Editing a Nanobody Against a CMP/dCMP-Type Deaminase Domain Protein

The starting design was a 126-residue nanobody with all three binding loops (CDRs) set against a CMP/dCMP-type deaminase domain-containing protein from the Terrabacteria group. All structures and outcomes described here were computed rather than measured.

Target: MDFQLLIDAAKQKLGFRQLSQFAEAGSVAAALATADGQIYTGICIDTSCSMGFCAEQAAAAQMITDGQQRVLQMVAINSAGEPIPPCGRCHEFISQLDPTNHNTQVMIAAGKIMTLEELLPVDWKASK

Starting design: AVQLQASGGGFVQPGGSLRLSCAASGFRISHRLIGWFRQAPGKEREFVSAILVIGDITYYADSVKGRFTISRDNSKNTVYLQMNSLRAEDTATYYCARLLPVFSSYTFDPDDADVWGQGTQVTVSS

Folding the sequences together gives this model.
Amino acid sequence: MDFQLLIDAAKQKLGFRQLSQFAEAGSVAAALATADGQIYTGICIDTSCSMGFCAEQAAAAQMITDGQQRVLQMVAINSAGEPIPPCGRCHEFISQLDPTNHNTQVMIAAGKIMTLEELLPVDWKASK
Amino acid sequence: AVQLQASGGGFVQPGGSLRLSCAASGFRISHRLIGWFRQAPGKEREFVSAILVIGDITYYADSVKGRFTISRDNSKNTVYLQMNSLRAEDTATYYCARLLPVFSSYTFDPDDADVWGQGTQVTVSS
């Protein structure tokens, strides 16, 4: 399965940028595709006092703002442009948006794709 | 209603130029992959060019590289195909399409389209 269009979109947004003495962004970029074929991108934001958020959350916020919640594909890339797995917080965030997101396909490394369900094999939400 | 409207086709001499337009309605192009395909009589629909609008990332079939340029204008919700140095083999009906990006490998298969525009005829003849 090929995520190259998503990686291309994320690479276009990738790049470290200093926002102020207290904040930086863009060392990680992410792209996601919705079930209806839209592509959203985001970059990480890091702040003093740990008030930043991950690139995946930034992309998802735009998607949610446009009225979508189902994520078909997702990838994040590091500063070298290489796919990396989502952190546990981003994994949980996406999984909470819609029950079908357990099927979201995530590229965790070049050539390696797993579902969110495979990445979270014991889900606290399932036990209620 | 989700629609694509292709226009700008016509009759042109070899070496000439045409600009095709693909106007979208019912959705915004800004987060979409939009492509151009063409079909000559008796042939299958073939990929010409695509643009991933959010990053202005463009793709071209080898047969048109250097001659055709895809672009967009988000304020008009429209994608363009500028065709220069036209040849007889460029004669075809040209279609624009909205492509689902799920399994793209730069081949841009017609089966990946979920919306097709009506065709516009381009005829290159002396």

Numbering is sequential along each chain, and residues are the binder's unless assigned to the target. In CDR1, His31 paired its backbone with that of target Ile39, on a strand, while Arg32 formed a salt bridge with target Asp36. CDR2 and CDR3 covered the target's first helix, where Tyr59 and Tyr106 both hydrogen-bonded to target Asp8. Each new design was made from the best so far, called the parent.

Design 1. Val102Leu/Tyr106Gln edited CDR3, where Val102 lay against target Leu72 and Gln73, and Tyr106 met target Gln4 and Asp8. Set against the parent, the variant was predicted to be an equivalent binder. Leu102 kept the same partners, while Gln106 had no steady contact. Either the tyrosine was dispensable here or the larger leucine offset its loss. Neither edit was kept.

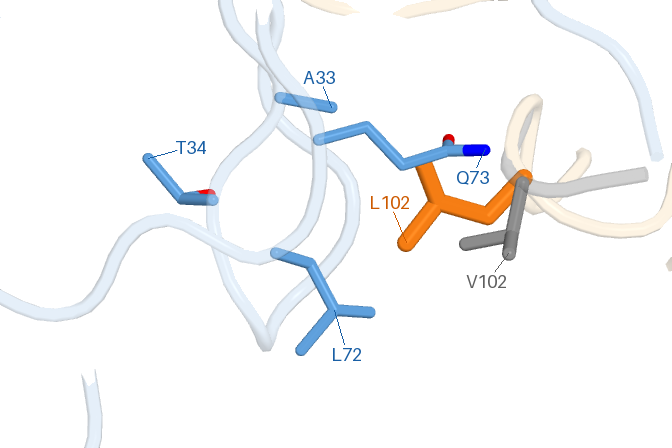
Val102Leu beside target Leu72 and Gln73, with the old side chain gray, the new one orange and target residues blue. Dashes in these pictures mark polar contacts in a single prediction; the text counts only contacts that most of the models share.

Design 2. Arg32Tyr/Pro101Ala replaced the arginine bonded to target Asp36 and a CDR3 proline resting on target Gly37 and Ile39. Checked in silico, it looked like a severe downgrade. The binder could not be placed reliably. Lost charge pairing or a more flexible loop could have been responsible.

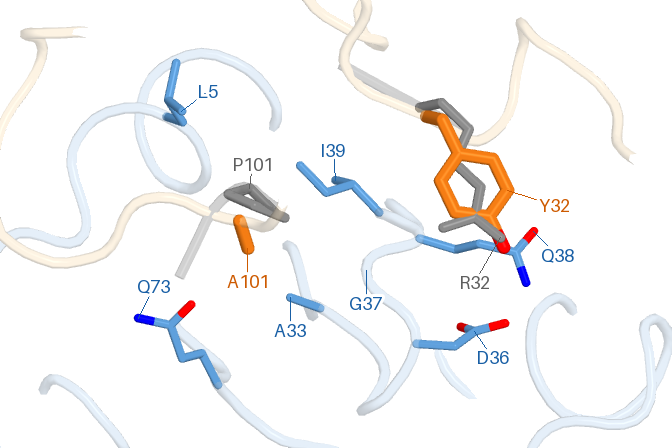
Arg32Tyr/Pro101Ala overlaid on the parent's pose, near target Asp36, Gly37, Gln38 and Ile39.

Design 3. Ile54Val/Gly55Ala edited CDR2, where Ile54 grazed the target's helix and strand and Gly55 brushed target Gln12. With these edits, the binder was predicted to grip better, and it became the parent. Val54 settled against target Ile39 and made a backbone hydrogen bond to target Lys13, while Ala55 met target Ala9 and Gln12. Ser105 and Tyr106 gained hydrogen bonds to target Asp2 and Gln4, respectively. Trimming one side chain and adding a methyl next door probably improved the fit.

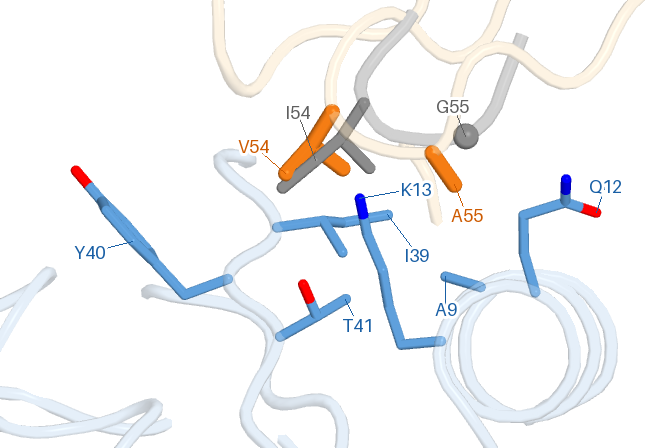
Ile54Val/Gly55Ala among target Ala9, Gln12, Lys13 and Ile39.

Design 4. Phe103Asn replaced a CDR3 ring that had initially touched target Met1 but had no steady partner in the parent. With asparagine present, the hold was expected to tighten, and the edit was carried forward. Asn103 also lacked a partner; Tyr106 gained contact with target Leu5, and Ser105 lost its hydrogen bond. The benefit may have come indirectly, through loop shape.

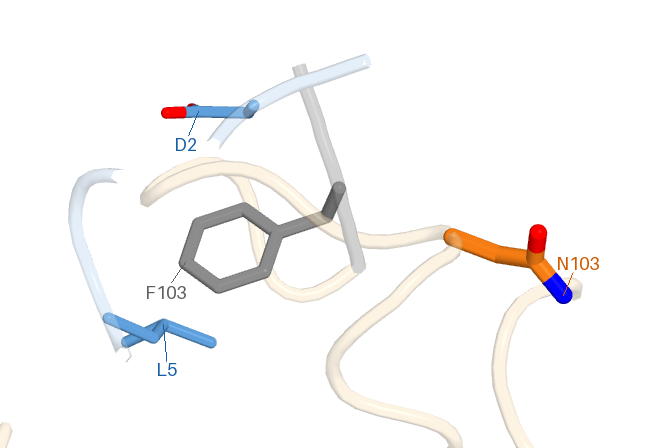
Phe103Asn near target Asp2 and Leu5.

Design 5. Thr107Ser removed a methyl from a CDR3 residue with no lasting target contact. The variant was computed to bind about as well as the parent, which was retained. Ser107 likewise stayed clear of the target, and Tyr106 slipped off target Leu5 at no evident cost.

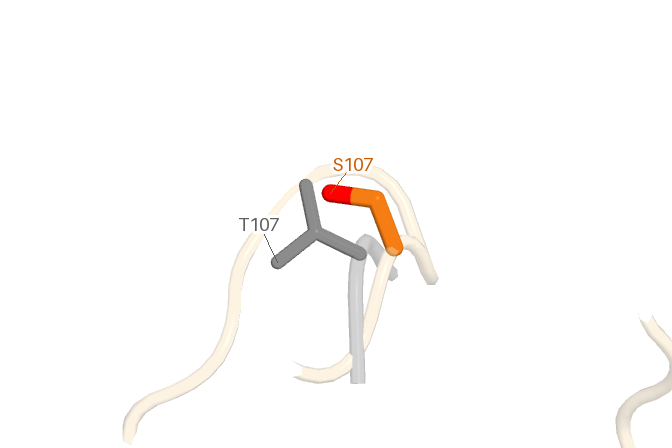
Thr107Ser, with no target residue close enough to draw.

Design 6. His31Asn/Pro101Val changed the histidine lying along target Gln38, Ile39 and Tyr40 and the proline on target Gly37 and Ile39. In silico, this was a large downgrade. Asn31 preserved the histidine's contacts, but Val101 lost the proline's, suggesting that the ring's fit or rigidity mattered, although the edits were not separated.

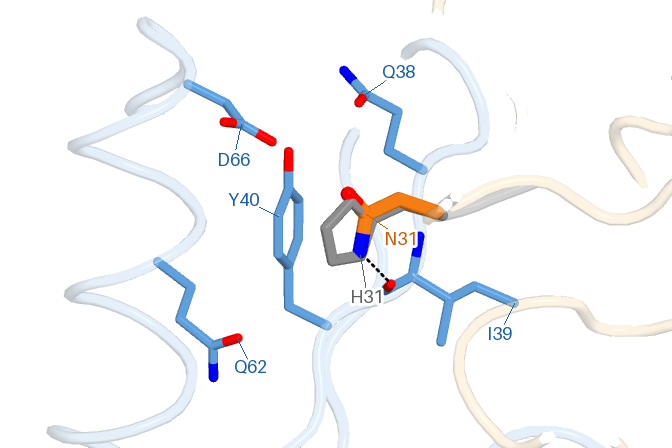
His31Asn beside target Gln38, Ile39 and Tyr40.

Design 7. His31Asn/Asn103Leu paired the same strand-facing edit with one at an unengaged CDR3 position. The modelled grip was worse. Asn31 again kept the strand contacts, and Leu103 only skimmed target Asp2, so the contacts offered no clear explanation. The milder loss hinted that Pro101Val had added to the penalty in design 6.

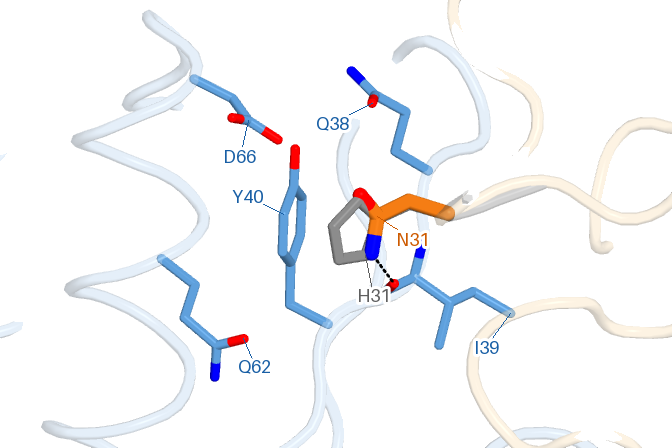
His31Asn with target Gln38, Ile39, Tyr40, Gln62 and Asp66.

Design 8. Leu52Val shortened a CDR2 side chain resting on target Ile39. The hold was predicted to stay about the same, and the parent stood. Val52 still reached that isoleucine, and Phe108 regained contact with target Leu5. Either aliphatic residue apparently sufficed for this hydrophobic patch.

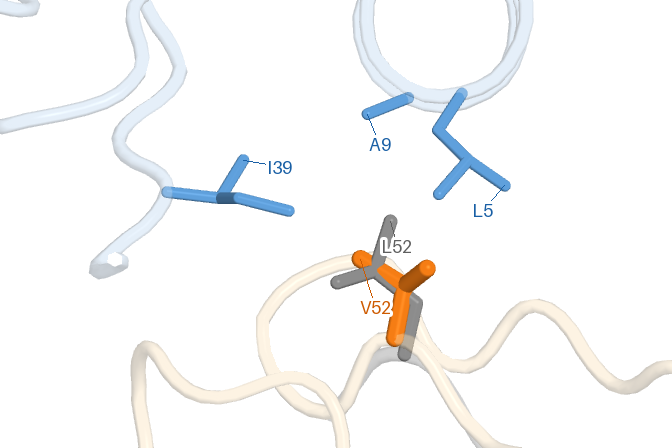
Leu52Val near target Leu5, Ala9 and Ile39.

Design 9. His31Arg/Pro101Ser altered two residues that both touched target Ile39. Compared with the parent, the variant was predicted to be a far weaker binder. Arg31 kept the backbone pairing and lost the other hydrogen bond to target Ile39, while adding a hydrogen bond to target Gln62 and a salt bridge with target Asp66. Ser101 merely grazed target Met1. The new polar contacts apparently could not make up for what was lost.

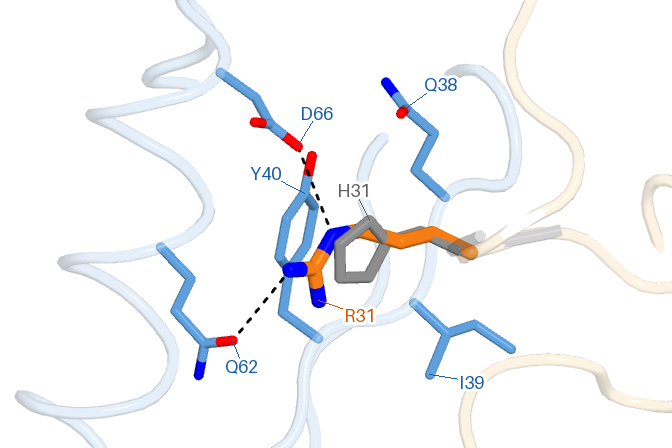
His31Arg with target Ile39, Gln62 and Asp66.

Design 10. Leu33Ser changed a CDR1 residue that scarcely reached target Leu5. The computation showed a steep downgrade and gave no dependable binding pose. So slight a contact could hardly explain this; the leucine may instead have supported the neighboring loops with its hydrophobic bulk.

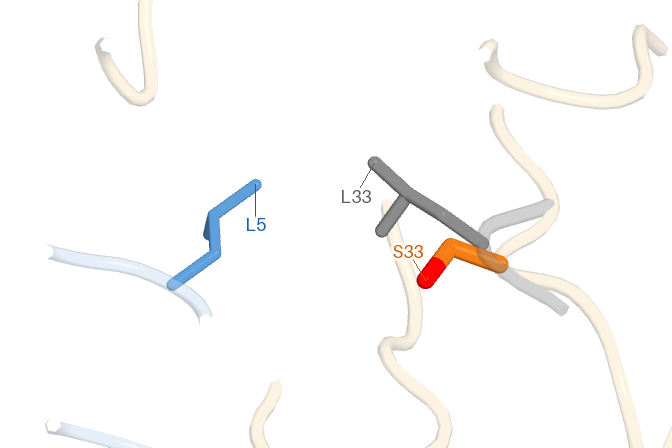
Leu33Ser overlaid on the parent's pose, near target Leu5.

Design 11. His31Asn/Val102Leu edited the histidine on the target strand and the valine against target Leu72 and Gln73. This binder was predicted to grip less well. Both positions kept their contacts. Since Val102Leu had appeared in a neutral pair, suspicion fell on asparagine, which offers less packing surface than a histidine ring.

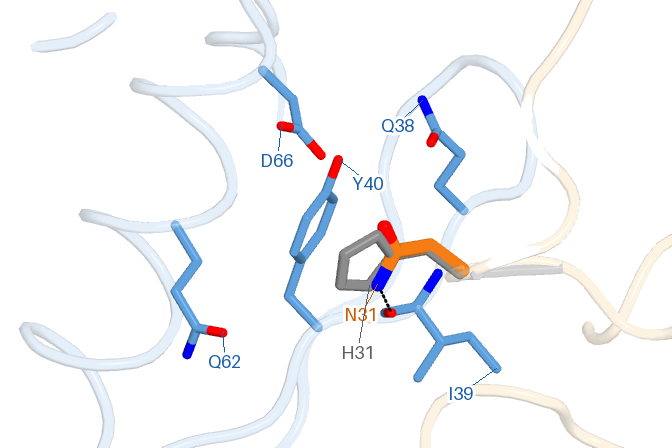
His31Asn alongside target Gln38, Ile39 and Tyr40.

Design 12. Val54Leu/Tyr59Phe edited CDR2, where Val54 engaged target Lys13 and Ile39, and Tyr59 engaged target Leu5 and Asp8. With both present, the hold was expected to loosen sharply. Leu54 spread across target Ile39, Tyr40 and Thr41 but lost the bond to target Lys13. Phe59 stayed on target Leu5 but lacked the hydroxyl that had bonded to target Asp8. Either missing hydrogen bond could have outweighed the added packing.

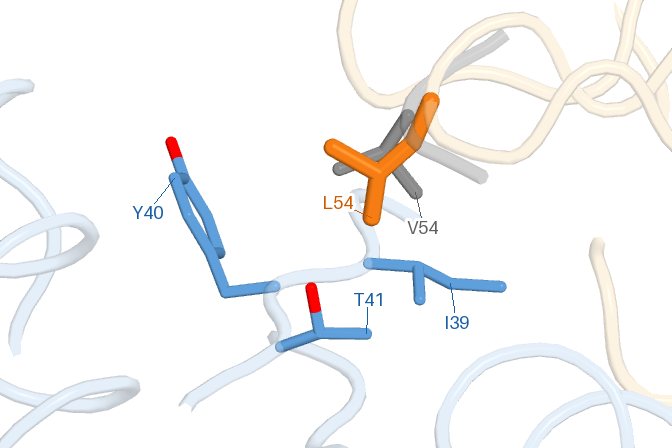
Val54Leu beside target Ile39, Tyr40 and Thr41.

Design 13. Ile57Val/Leu100Asn changed a CDR2 residue lying on target Asp8 and Gln12 and a CDR3 residue brushing target Asp36 and Gly37. The variant was predicted to be a stronger binder and became the parent. Val57 kept the same partners, while Asn100 rested on target Gly37 and hydrogen-bonded to the backbone of target Met1. Pro101 left target Gly37 and Ile39, gaining contact with target Met1 and a backbone bond to target Asp2. The new amide plausibly helped anchor CDR3 to the target's N-terminus, though neither edit was tested alone.

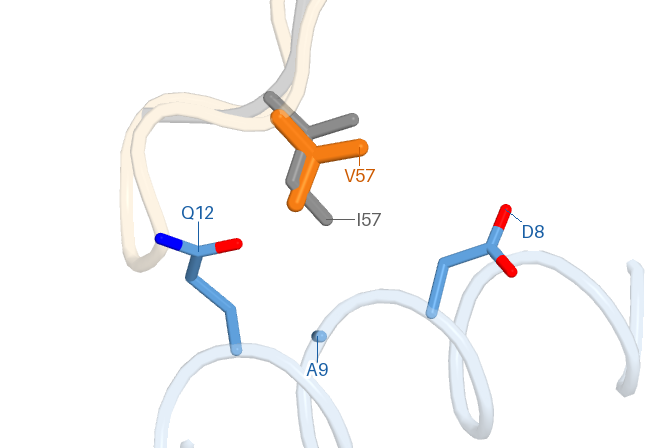
Ile57Val near target Asp8, Ala9 and Gln12.

Design 14. Pro101Met/Asp114His replaced the proline now meeting target Met1, Asp2 and Leu5, and a CDR3 aspartate grazing target Asp36. Checked computationally, it looked like a major downgrade. Met101 touched only target Leu5, His114 had no steady partner, and Asn100 lost its bond to target Met1. The N-terminal anchoring seemed to have come undone.

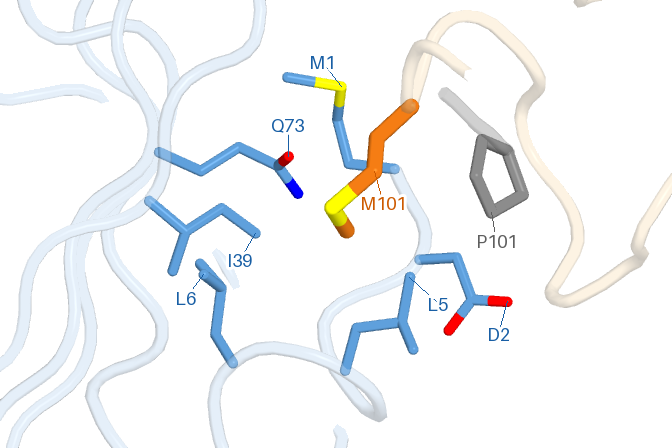
Pro101Met among target Met1, Asp2 and Leu5.

Design 15. Pro101Met/Val102Glu replaced that proline again, along with a valine now lightly touching target Met1 and Asp2. The predicted grip was worse. Met101 lay on target Leu5 and made backbone bonds with target Met1 and Asp2, perhaps explaining the smaller loss than in design 14. However, Glu102 found no partner, and Asn100 again lost its hydrogen bond.

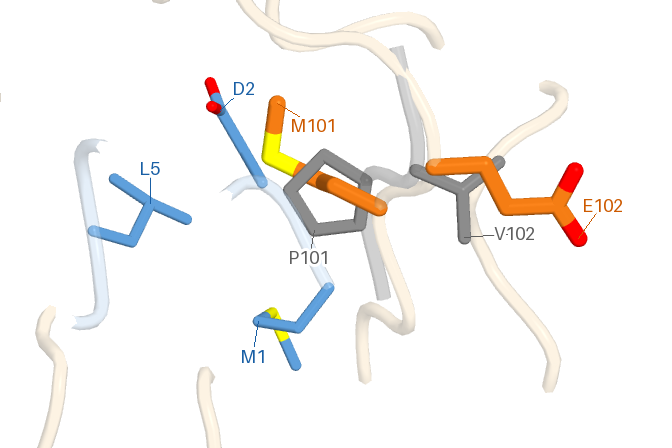
Pro101Met/Val102Glu near target Met1, Asp2 and Leu5.

Design 16. His31Asn/Asp112Ala changed the histidine covering target Gln38, Ile39 and Tyr40 and a CDR3 aspartate without steady contact. With this pair, the hold was expected to loosen. Asn31 kept the hydrogen bonds to target Ile39 but no longer packed against it. Asn100 and Pro101 lost their bonds to the target's N-terminus, suggesting that CDR3 had shifted.

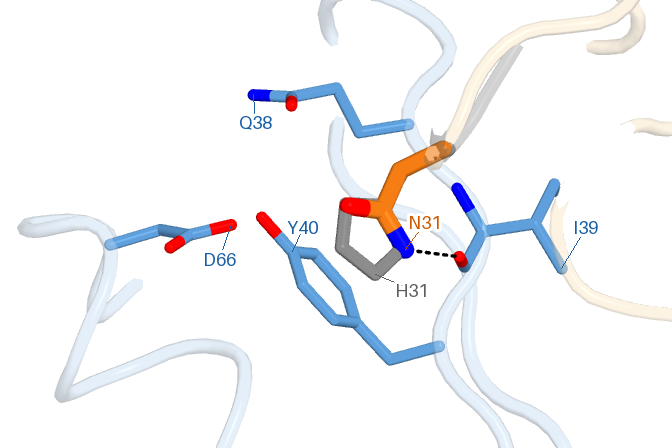
His31Asn near target Gln38, Ile39, Tyr40 and Asp66.

Design 13 was the best overall, carrying Ile54Val/Gly55Ala/Ile57Val/Leu100Asn/Phe103Asn. It was predicted to bind far better than the starting design, with a confidently modelled interface.

Final design: AVQLQASGGGFVQPGGSLRLSCAASGFRISHRLIGWFRQAPGKEREFVSAILVVADVTYYADSVKGRFTISRDNSKNTVYLQMNSLRAEDTATYYCARLNPVNSSYTFDPDDADVWGQGTQVTVSS

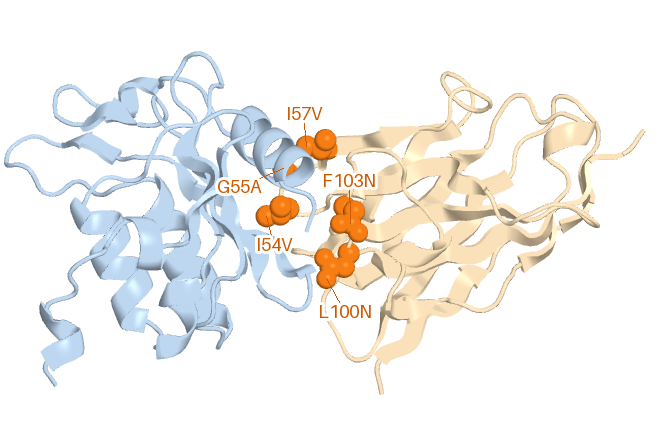
The final complex, with the target pale blue, the binder pale orange and side chains that differ from the start as orange spheres.

The predictions favored a binder that held three neighboring parts of this target. Along the strand and its preceding loop, they favored histidine at binder position 31 and a positive Arg32 opposite target Asp36. Around the helix, they favored compact nonpolar side chains at 54, 55 and 57, leucine or valine at 52, and a Tyr59 hydroxyl for target Asp8, with Tyr106 and Phe108 covering target Leu5. At the N-terminus, they favored an amide at 100 followed by proline, with asparagine at the unengaged position 103. The edits to avoid were Leu33Ser, the Arg32Tyr/Pro101Ala and Val54Leu/Tyr59Phe pairs, and replacements of His31 or Pro101, which always accompanied weaker predicted binding, though they were only tested alongside other edits.